# Tuning a nanobody against a cyanobacterial SPOR domain protein

The target is a SPOR domain-containing protein from Cyanophyceae, and the sequence here may be just one domain of it.

Target sequence: MFNPPNPLPQPHQATQSPPILNRKAVRYCHIVLPDLPKPVSAILYGGKLYSYVRLYPTLASAQRATERLMVRGNTVVLTEVRKGLIVWVFESDAQPVSPANPRRPTIR

The binder is a 115-residue nanobody, numbered sequentially along its chain rather than by an antibody scheme.

Starting design: EVQLVESGGGLVQAGESLRLSCAASGSISKILGMGWYRQPPGKQREGVAAINNLNKIHYAESVKGRFAISKANAKNTVYLQMNSLRPEDTAVYYCKVTHDNIRYWGQGTQVTVSS

Predicted structure:
């Protein structure tokens, strides 16, 4: 399980291998996005906000989804939870609405 | 099950206009929001314009007054009218559509503005 406390480890690489993070590496929150009327679930990681995409039950399914997202210009991180892996995408225009305090990843 | 098709990109001279289109197809029930993002060469993808299902519109500061976002709900299509184009608008432009809390991104269309 990855536990990088700093900004993303993979800017500018030809091959992509998004990090799989544990609950200690991220802080859960909600964010406002310009294209959506309601806040969405997000994580803060490495000083950046990533919005929730979907929970995948297996590593293989999460990896396929990640590849499709990255081909379309997304920066992706994953979190490991009891039911599988959650895919998150970087949102440069996000504004947080949740308290800054970290919560443990308890989506399991 | 939703597919996005962008079109309308190309090579133009500074000061010219382009209109991008992004049509969503497939099993579509409720679109919550639509938007345009761009990735300039060597930079991270950034937001350009967005419109939600309450018709609230948002623009990046660098494009206000030059770009206009609109949508045709009957066609599940979002448009970006890009006027007074500048070389710094050169980027791959992606549409994003949120349908039933699932976010879809298009494959991107290249816009190149020569001086």
């Amino acid at each position: 399980m990855f536990n990088p406390p700093n900004p993303l480890p993979q800017p500018h690489q030809a091959t992509q291998s998004p990090p799989i993070l544990n609950r200690k590496a991220v802080r859960y929150c909600h964010i406002v996005l310009p294209d959506l009327p309601k806040p969405v679930s997000a994580i803060l990681y490495g000083g950046k906000l990533y919005s929730y995409v979907r929970l995948y039950p297996t590593l293989a399914s999460a990896q396929r989804a990640t590849e499709r997202l990255m081909v379309r210009g997304n920066t992706v991180v994953l979190t490991e939870v009891r039911k599988g892996l959650i895919v998150w995408v970087f949102e440069s225009d996000a504004q947080p609405v949740s308290p800054a305090n970290p919560r443990r990843p308890t989506i399991r | 099950e939703v597919q996005l098709v962008e079109s309308g990109g190309g090579l133009v001279q500074a000061g010219e206009s382009l209109r991008l289109s992004c049509a969503a197809s497939g099993s579509i029930s409720k679109i919550l929001g639509m938007g345009w993002y761009r990735q300039p060469p060597g930079k991270q993808r950034e937001g350009v314009a967005a419109i939600n299902n309450l018709n609230k519109i948002h623009y990046a500061e660098s494009v206000k007054g030059r770009f206009a976002i609109s949508k045709a709900n009957a066609k599940n299509t979002v448009y970006l009218q890009m006027n007074s184009l500048r070389p710094e608008d050169t980027a791959v432009y992606y549409c994003k559509v949120t349908h039933d809390n699932i976010r879809y991104w298009g494959q991107g269309t290249q816009v190149t503005v020569s001086s």

The site on the target takes in a loop from L33 to P37, a strand from S51 to V53, a helix carrying R72, and loop residues around N74 and E91. Each step is compared with the working design, the best one so far. All structures and shifts in binding come from computation, not measurement.

## 1. G33H+I51W+N52Y

Problem: What do larger side chains in CDR1 and CDR2 do, as in G33H+I51W+N52Y?

Solution: They are predicted to weaken binding. Binder N52 originally rests against target L36 and P37, while G33 and I51 only graze that loop. The variant cannot be placed reliably. Three new rings may crowd the loop, but none can be blamed individually.

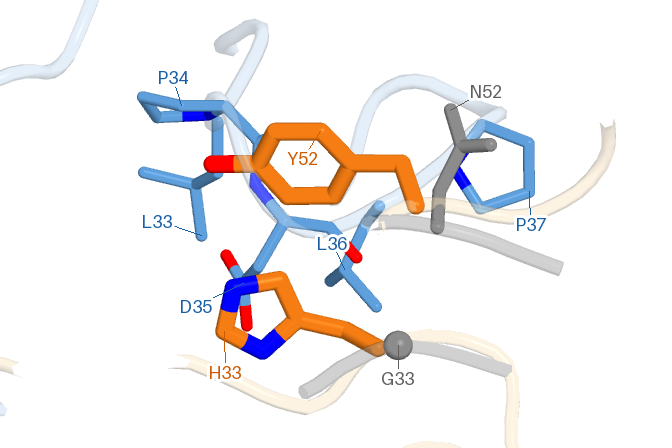
N52Y and G33H laid onto the earlier pose near target L33 to P37, with old side chains gray, new ones orange and target residues blue. In every panel, a dashed line is a polar contact in that particular model; the discussion ignores those that don't recur across predictions.

## 2. L32V+T98A+R103K

Problem: How does L32V+T98A+R103K, which trims side chains in CDR1 and CDR3, fare?

Solution: Predicted binding is weaker, and the pose is uncertain. In the working design, L32 skims the target loop and T98 leans on target L36. Binder R103 forms a salt bridge with target E91 and hydrogen bonds to S51 and the backbone of Y52. Any of the three changes could be responsible.

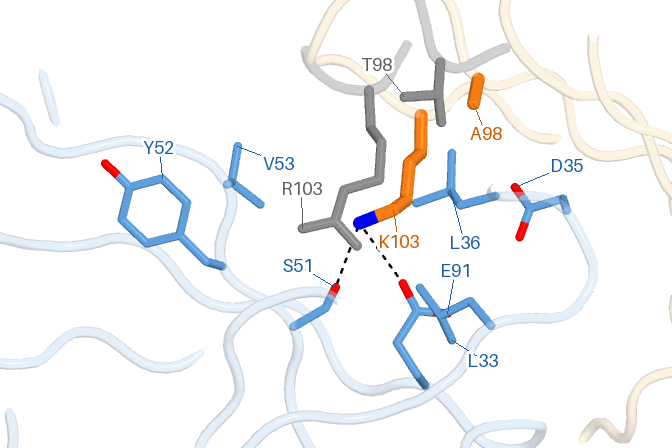
R103K and T98A with target L33, D35, L36, S51 to V53 and E91.

## 3. A50D+N53T+R103K

Problem: What happens when R103K joins two CDR2 changes in A50D+N53T+R103K?

Solution: The variant is far inferior by the computed score, with no dependable pose. Binder A50 sits against target P34 and D35, whereas N53 just brushes P37. An aspartate at 50 could be repelled by D35, though this step does not isolate that effect.

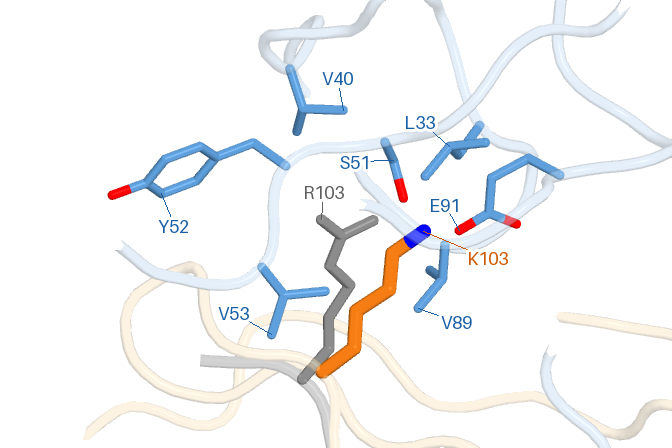
R103K laid onto the earlier pose near target S51 to V53, V89 and E91.

## 4. R103T

Problem: What does R103T do on its own in CDR3?

Solution: It is predicted to weaken binding sharply, leaving the pose unresolved. Threonine is short and neutral, so it cannot replace the arginine's salt bridge to target E91. Losing that charge and reach is a likely cause.

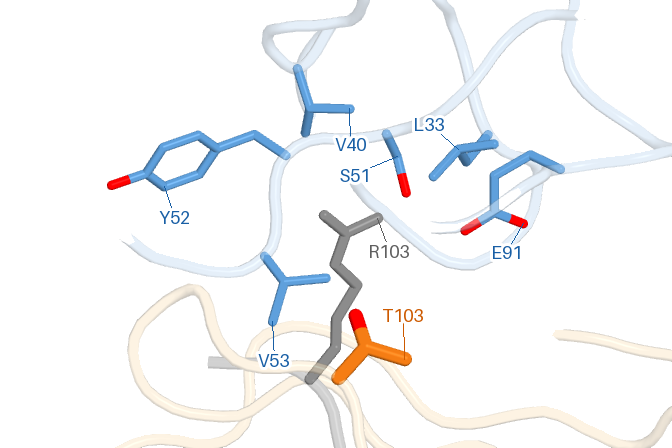
R103T with target L33, V40, S51 to V53 and E91.

## 5. R103S

Problem: Does serine behave differently there, in R103S?

Solution: Predicted binding is again much weaker, and no clear pose emerges. Serine drops threonine's branch but still offers target E91 no positive partner. A small hydroxyl group seems a poor substitute for a long, basic side chain here.

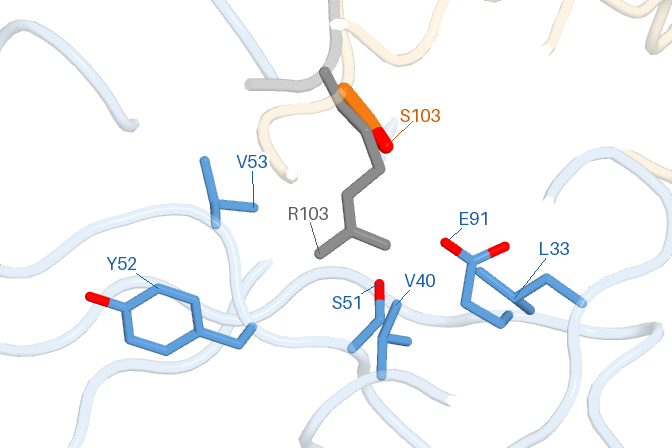
R103S laid onto the earlier pose near target S51 to V53 and E91.

## 6. N52L

Problem: How does the hydrophobic CDR2 change N52L compare?

Solution: It is inferior by the computed score. The asparagine's neighbours, target L36 and P37, are nonpolar, yet the leucine variant has no trustworthy pose. Shape or polarity may matter more at this position than added hydrophobic surface.

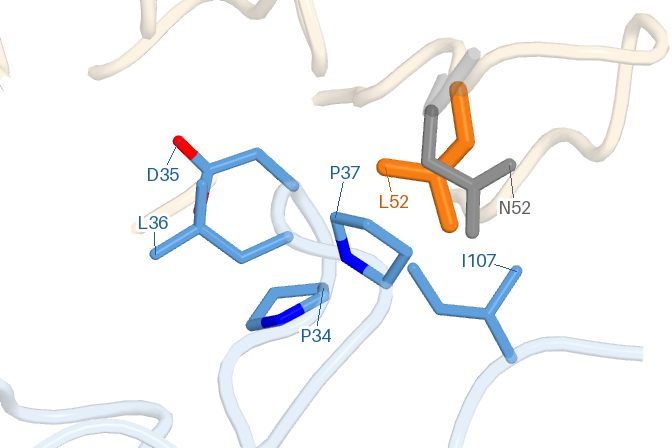
N52L with target P34 to P37 and I107.

## 7. M34E+T98I+R103W

Problem: What comes of M34E+T98I+R103W, spanning CDR1 and CDR3?

Solution: The trio is predicted to weaken binding greatly, and the pose is undetermined. Tryptophan removes the charge that paired with target E91. Glutamate brings a negative charge to a position that grazes target D35, and isoleucine enlarges the residue against L36. Each could contribute.

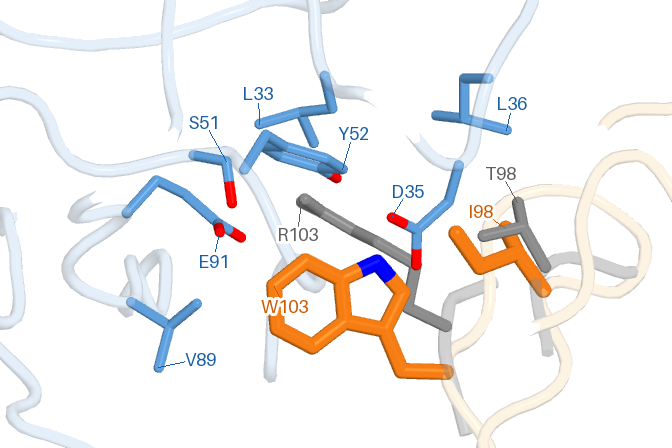
R103W and T98I with target L33, D35, L36, S51, Y52, V89 and E91.

## 8. M34L+N52I+R103K

Problem: And M34L+N52I+R103K, with one change in each CDR?

Solution: Predicted binding is far weaker, without a credible pose. The changes disturb a faint contact with target D35, the packing on L36 and P37, and the polar network around E91. Isoleucine at 52 may share leucine's difficulty, but its effect cannot be separated from the others.

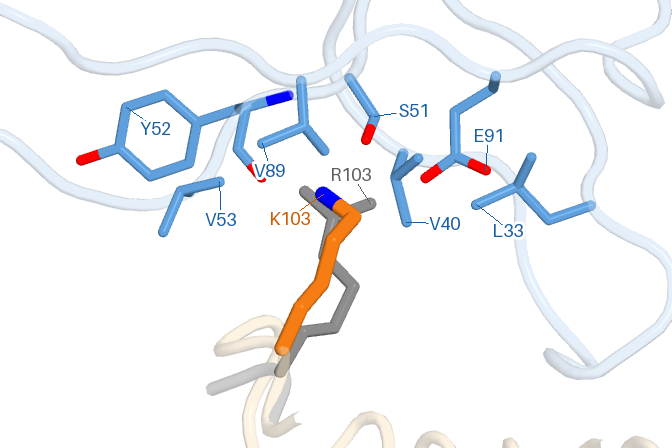
R103K laid onto the earlier pose near target L33, S51 to V53 and E91.

## 9. K30G+N52T+H58N

Problem: What is the effect of K30G+N52T+H58N in CDR1 and CDR2?

Solution: It is predicted to strengthen binding, and all three changes enter the working design. T52 keeps the contacts with target L36 and P37 and adds D35. N58 lies against target P34, as the histidine did, and now hydrogen bonds to its backbone. Position 30 makes no lasting contact either way.

Elsewhere, binder L32 settles on target L36 and Y37 gains a hydrogen bond to target D93, while Q44 leaves target F90 and R103 stops packing against S51. Compact polar residues appear to suit the loop, though the credit belongs to the set.

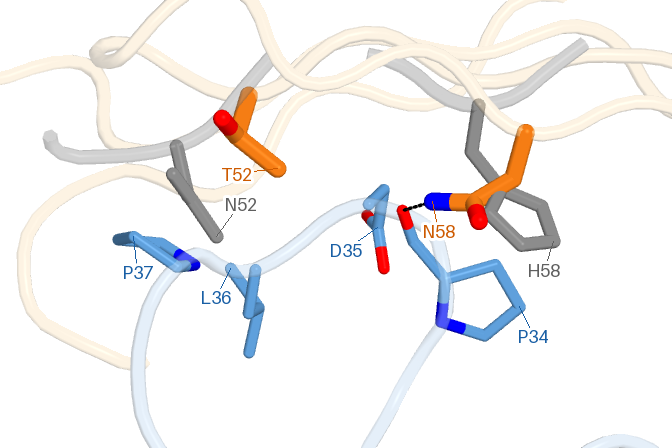
N52T and H58N with target P34 to P37.

## 10. N55G+R103K

Problem: On this background, how does N55G+R103K perform?

Solution: The pair is superior by the computed score and is carried forward. K103 keeps the salt bridge to target E91, gives up the hydrogen bonds to S51 and Y52, and bonds to N74 through its own backbone. The pose shifts, with binder N101 hydrogen bonding to the backbone of target V53 and Q39 meeting target P7. Position 55 has no consistent contact before or after.

R103K also appeared in three losing combinations, so its value may depend on the changes around it. The positive charge seems more important than arginine's particular hydrogen bonds.

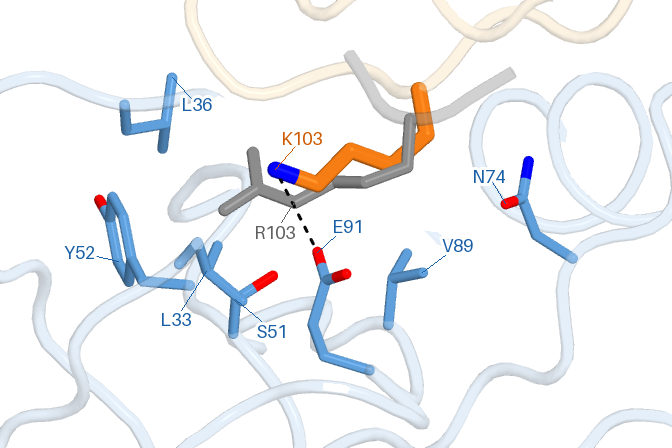
R103K with target L33, L36, S51, Y52, N74, V89 and E91.

## 11. T52A

Problem: What follows from shrinking CDR2 position 52 with T52A?

Solution: Predicted binding becomes much weaker, and the pose is no longer well defined. Threonine touches target D35, L36 and P37. Alanine lacks its hydroxyl and branch, and probably fills too little of that surface.

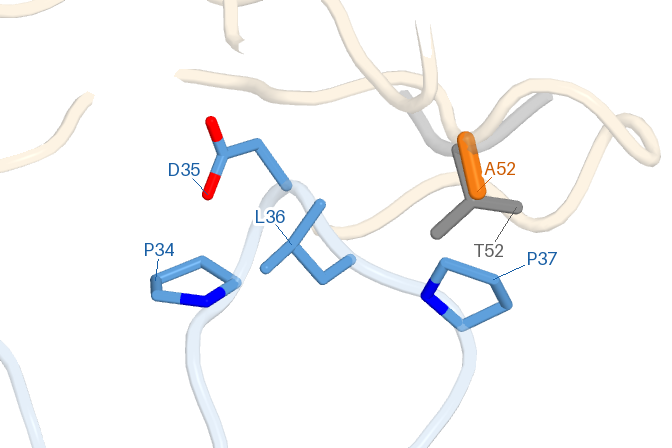
T52A with target P34 to P37.

## 12. D100G

Problem: What does removing a CDR3 side chain with D100G do?

Solution: The change is predicted to strengthen binding and joins the working design. Neither residue holds a contact with the target, and binder Q39 loses touch with target P7, so the contacts do not explain the gain. Glycine might let CDR3 bend more easily, or shedding a negative charge might help on a site containing target D35 and E91.

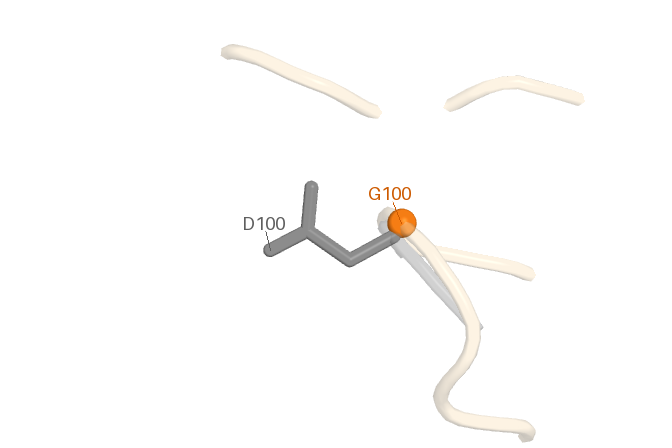
D100G, with no target residue close enough to draw.

## 13. T52M

Problem: How does a longer side chain at 52 fare, in T52M?

Solution: It is far inferior by the computed score, and the variant cannot be positioned with confidence. Methionine replaces the threonine lying along target D35 to P37 with a flexible, nonpolar chain. Since alanine and leucine also lost, the position seems to prefer modest size together with a polar group.

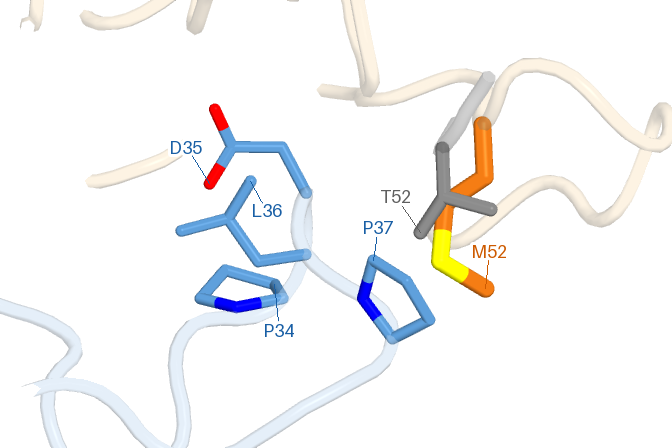
T52M with target P34 to P37.

## 14. L32W+M34Y

Problem: What do two aromatic residues in CDR1, L32W+M34Y, bring?

Solution: They are predicted to weaken binding substantially. W32 lies on target L36 as leucine did, and Y34 still only grazes D35. The pose shifts: binder K103 gains packing against target E91, but W105 loses a hydrogen bond to target N74. The extra bulk finds no new partners and may push the nanobody out of position.

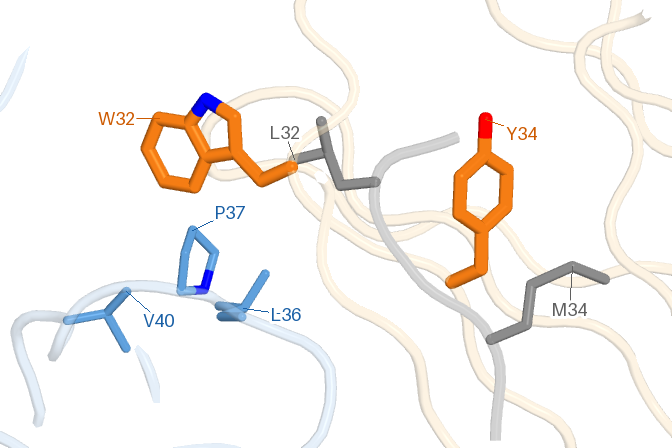
L32W and M34Y with target L36, P37 and V40.

## 15. I57K

Problem: Does adding a positive charge to CDR2 with I57K matter?

Solution: Predicted binding is about the same, so the working design keeps I57. Neither side chain engages the target consistently. Binder K96 loses its salt bridge to target D35 and N101 its packing against target Y52, without an evident overall cost.

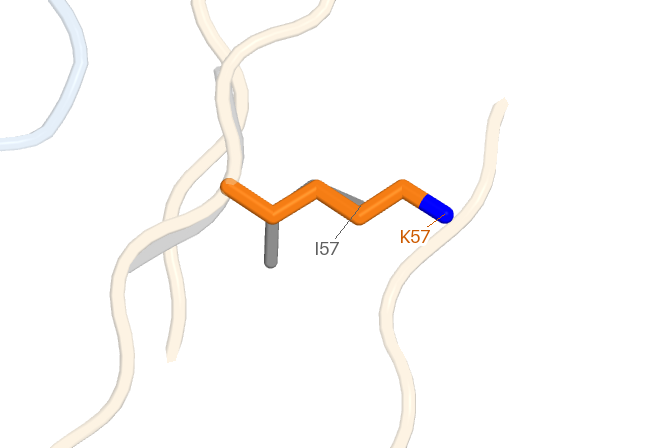
I57K, with no target residue near enough to show.

## 16. L32I+I102L

Problem: What about exchanging leucine and isoleucine in CDR1 and CDR3, with L32I+I102L?

Solution: The computed score is essentially level, and the changes are not kept. I32 still rests on target L36, and L102, like the isoleucine, only brushes target V53 and L69. The salt bridge from binder K96 to target D35 drops out. Both positions appear to tolerate a similar hydrophobic residue.

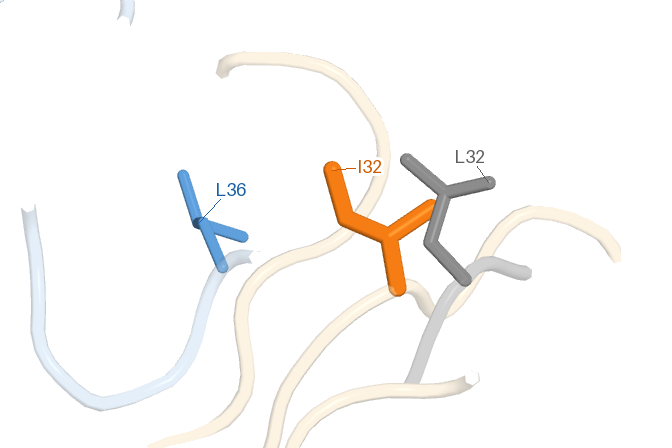
L32I with target L36.

## 17. H99Q

Problem: What does H99Q in CDR3 do?

Solution: It leaves predicted binding roughly unchanged, and H99 stays. Neither histidine nor glutamine keeps a contact with the target, which fits the neutral result.

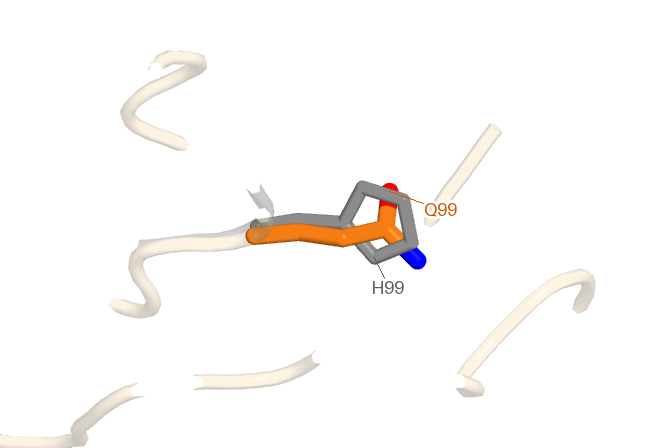
H99Q, with no target residue within drawing range.

## What this target wants

The best design comes from step 12 and carries K30G+N52T+N55G+H58N+D100G+R103K. Its predicted binding is far stronger than the starting design's, and its modelled interface is moderately confident.

Final design: EVQLVESGGGLVQAGESLRLSCAASGSISGILGMGWYRQPPGKQREGVAAITNLGKINYAESVKGRFAISKANAKNTVYLQMNSLRPEDTAVYYCKVTHGNIKYWGQGTQVTVSS

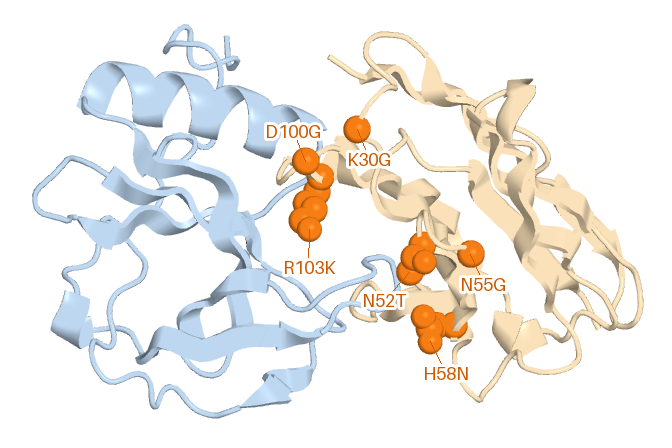
The whole final complex, with the target pale blue, the binder pale orange and side chains that differ from the start as orange spheres.

The predictions favor a close fit along the target's P34 to P37 loop. A compact polar residue suits binder position 52, with threonine in the best design, and N58 hydrogen bonds to the loop's backbone. Binder A50 and L54 add nonpolar packing, as does leucine or isoleucine at 32. T98 touches target L36 and hydrogen bonds to D35.

They also favor long, positive side chains facing the target's acids: binder K103 pairs with E91, and K96 with both E91 and D35. Around these, binder N101 meets target Y52 and V53, Y37 bonds to D93, and Y104 and W105 lie against R72, which also pairs with binder E1. These supporting residues were never varied, so their roles rest on the model alone. Glycine is preferred over aspartate at 100, for reasons the contacts leave open.

The predictions argue against neutral residues at 103, and against alanine or larger hydrophobic residues at 52. Bulky aromatics in CDR1 and new acids near target D35 also look risky, although they were only tried alongside other changes.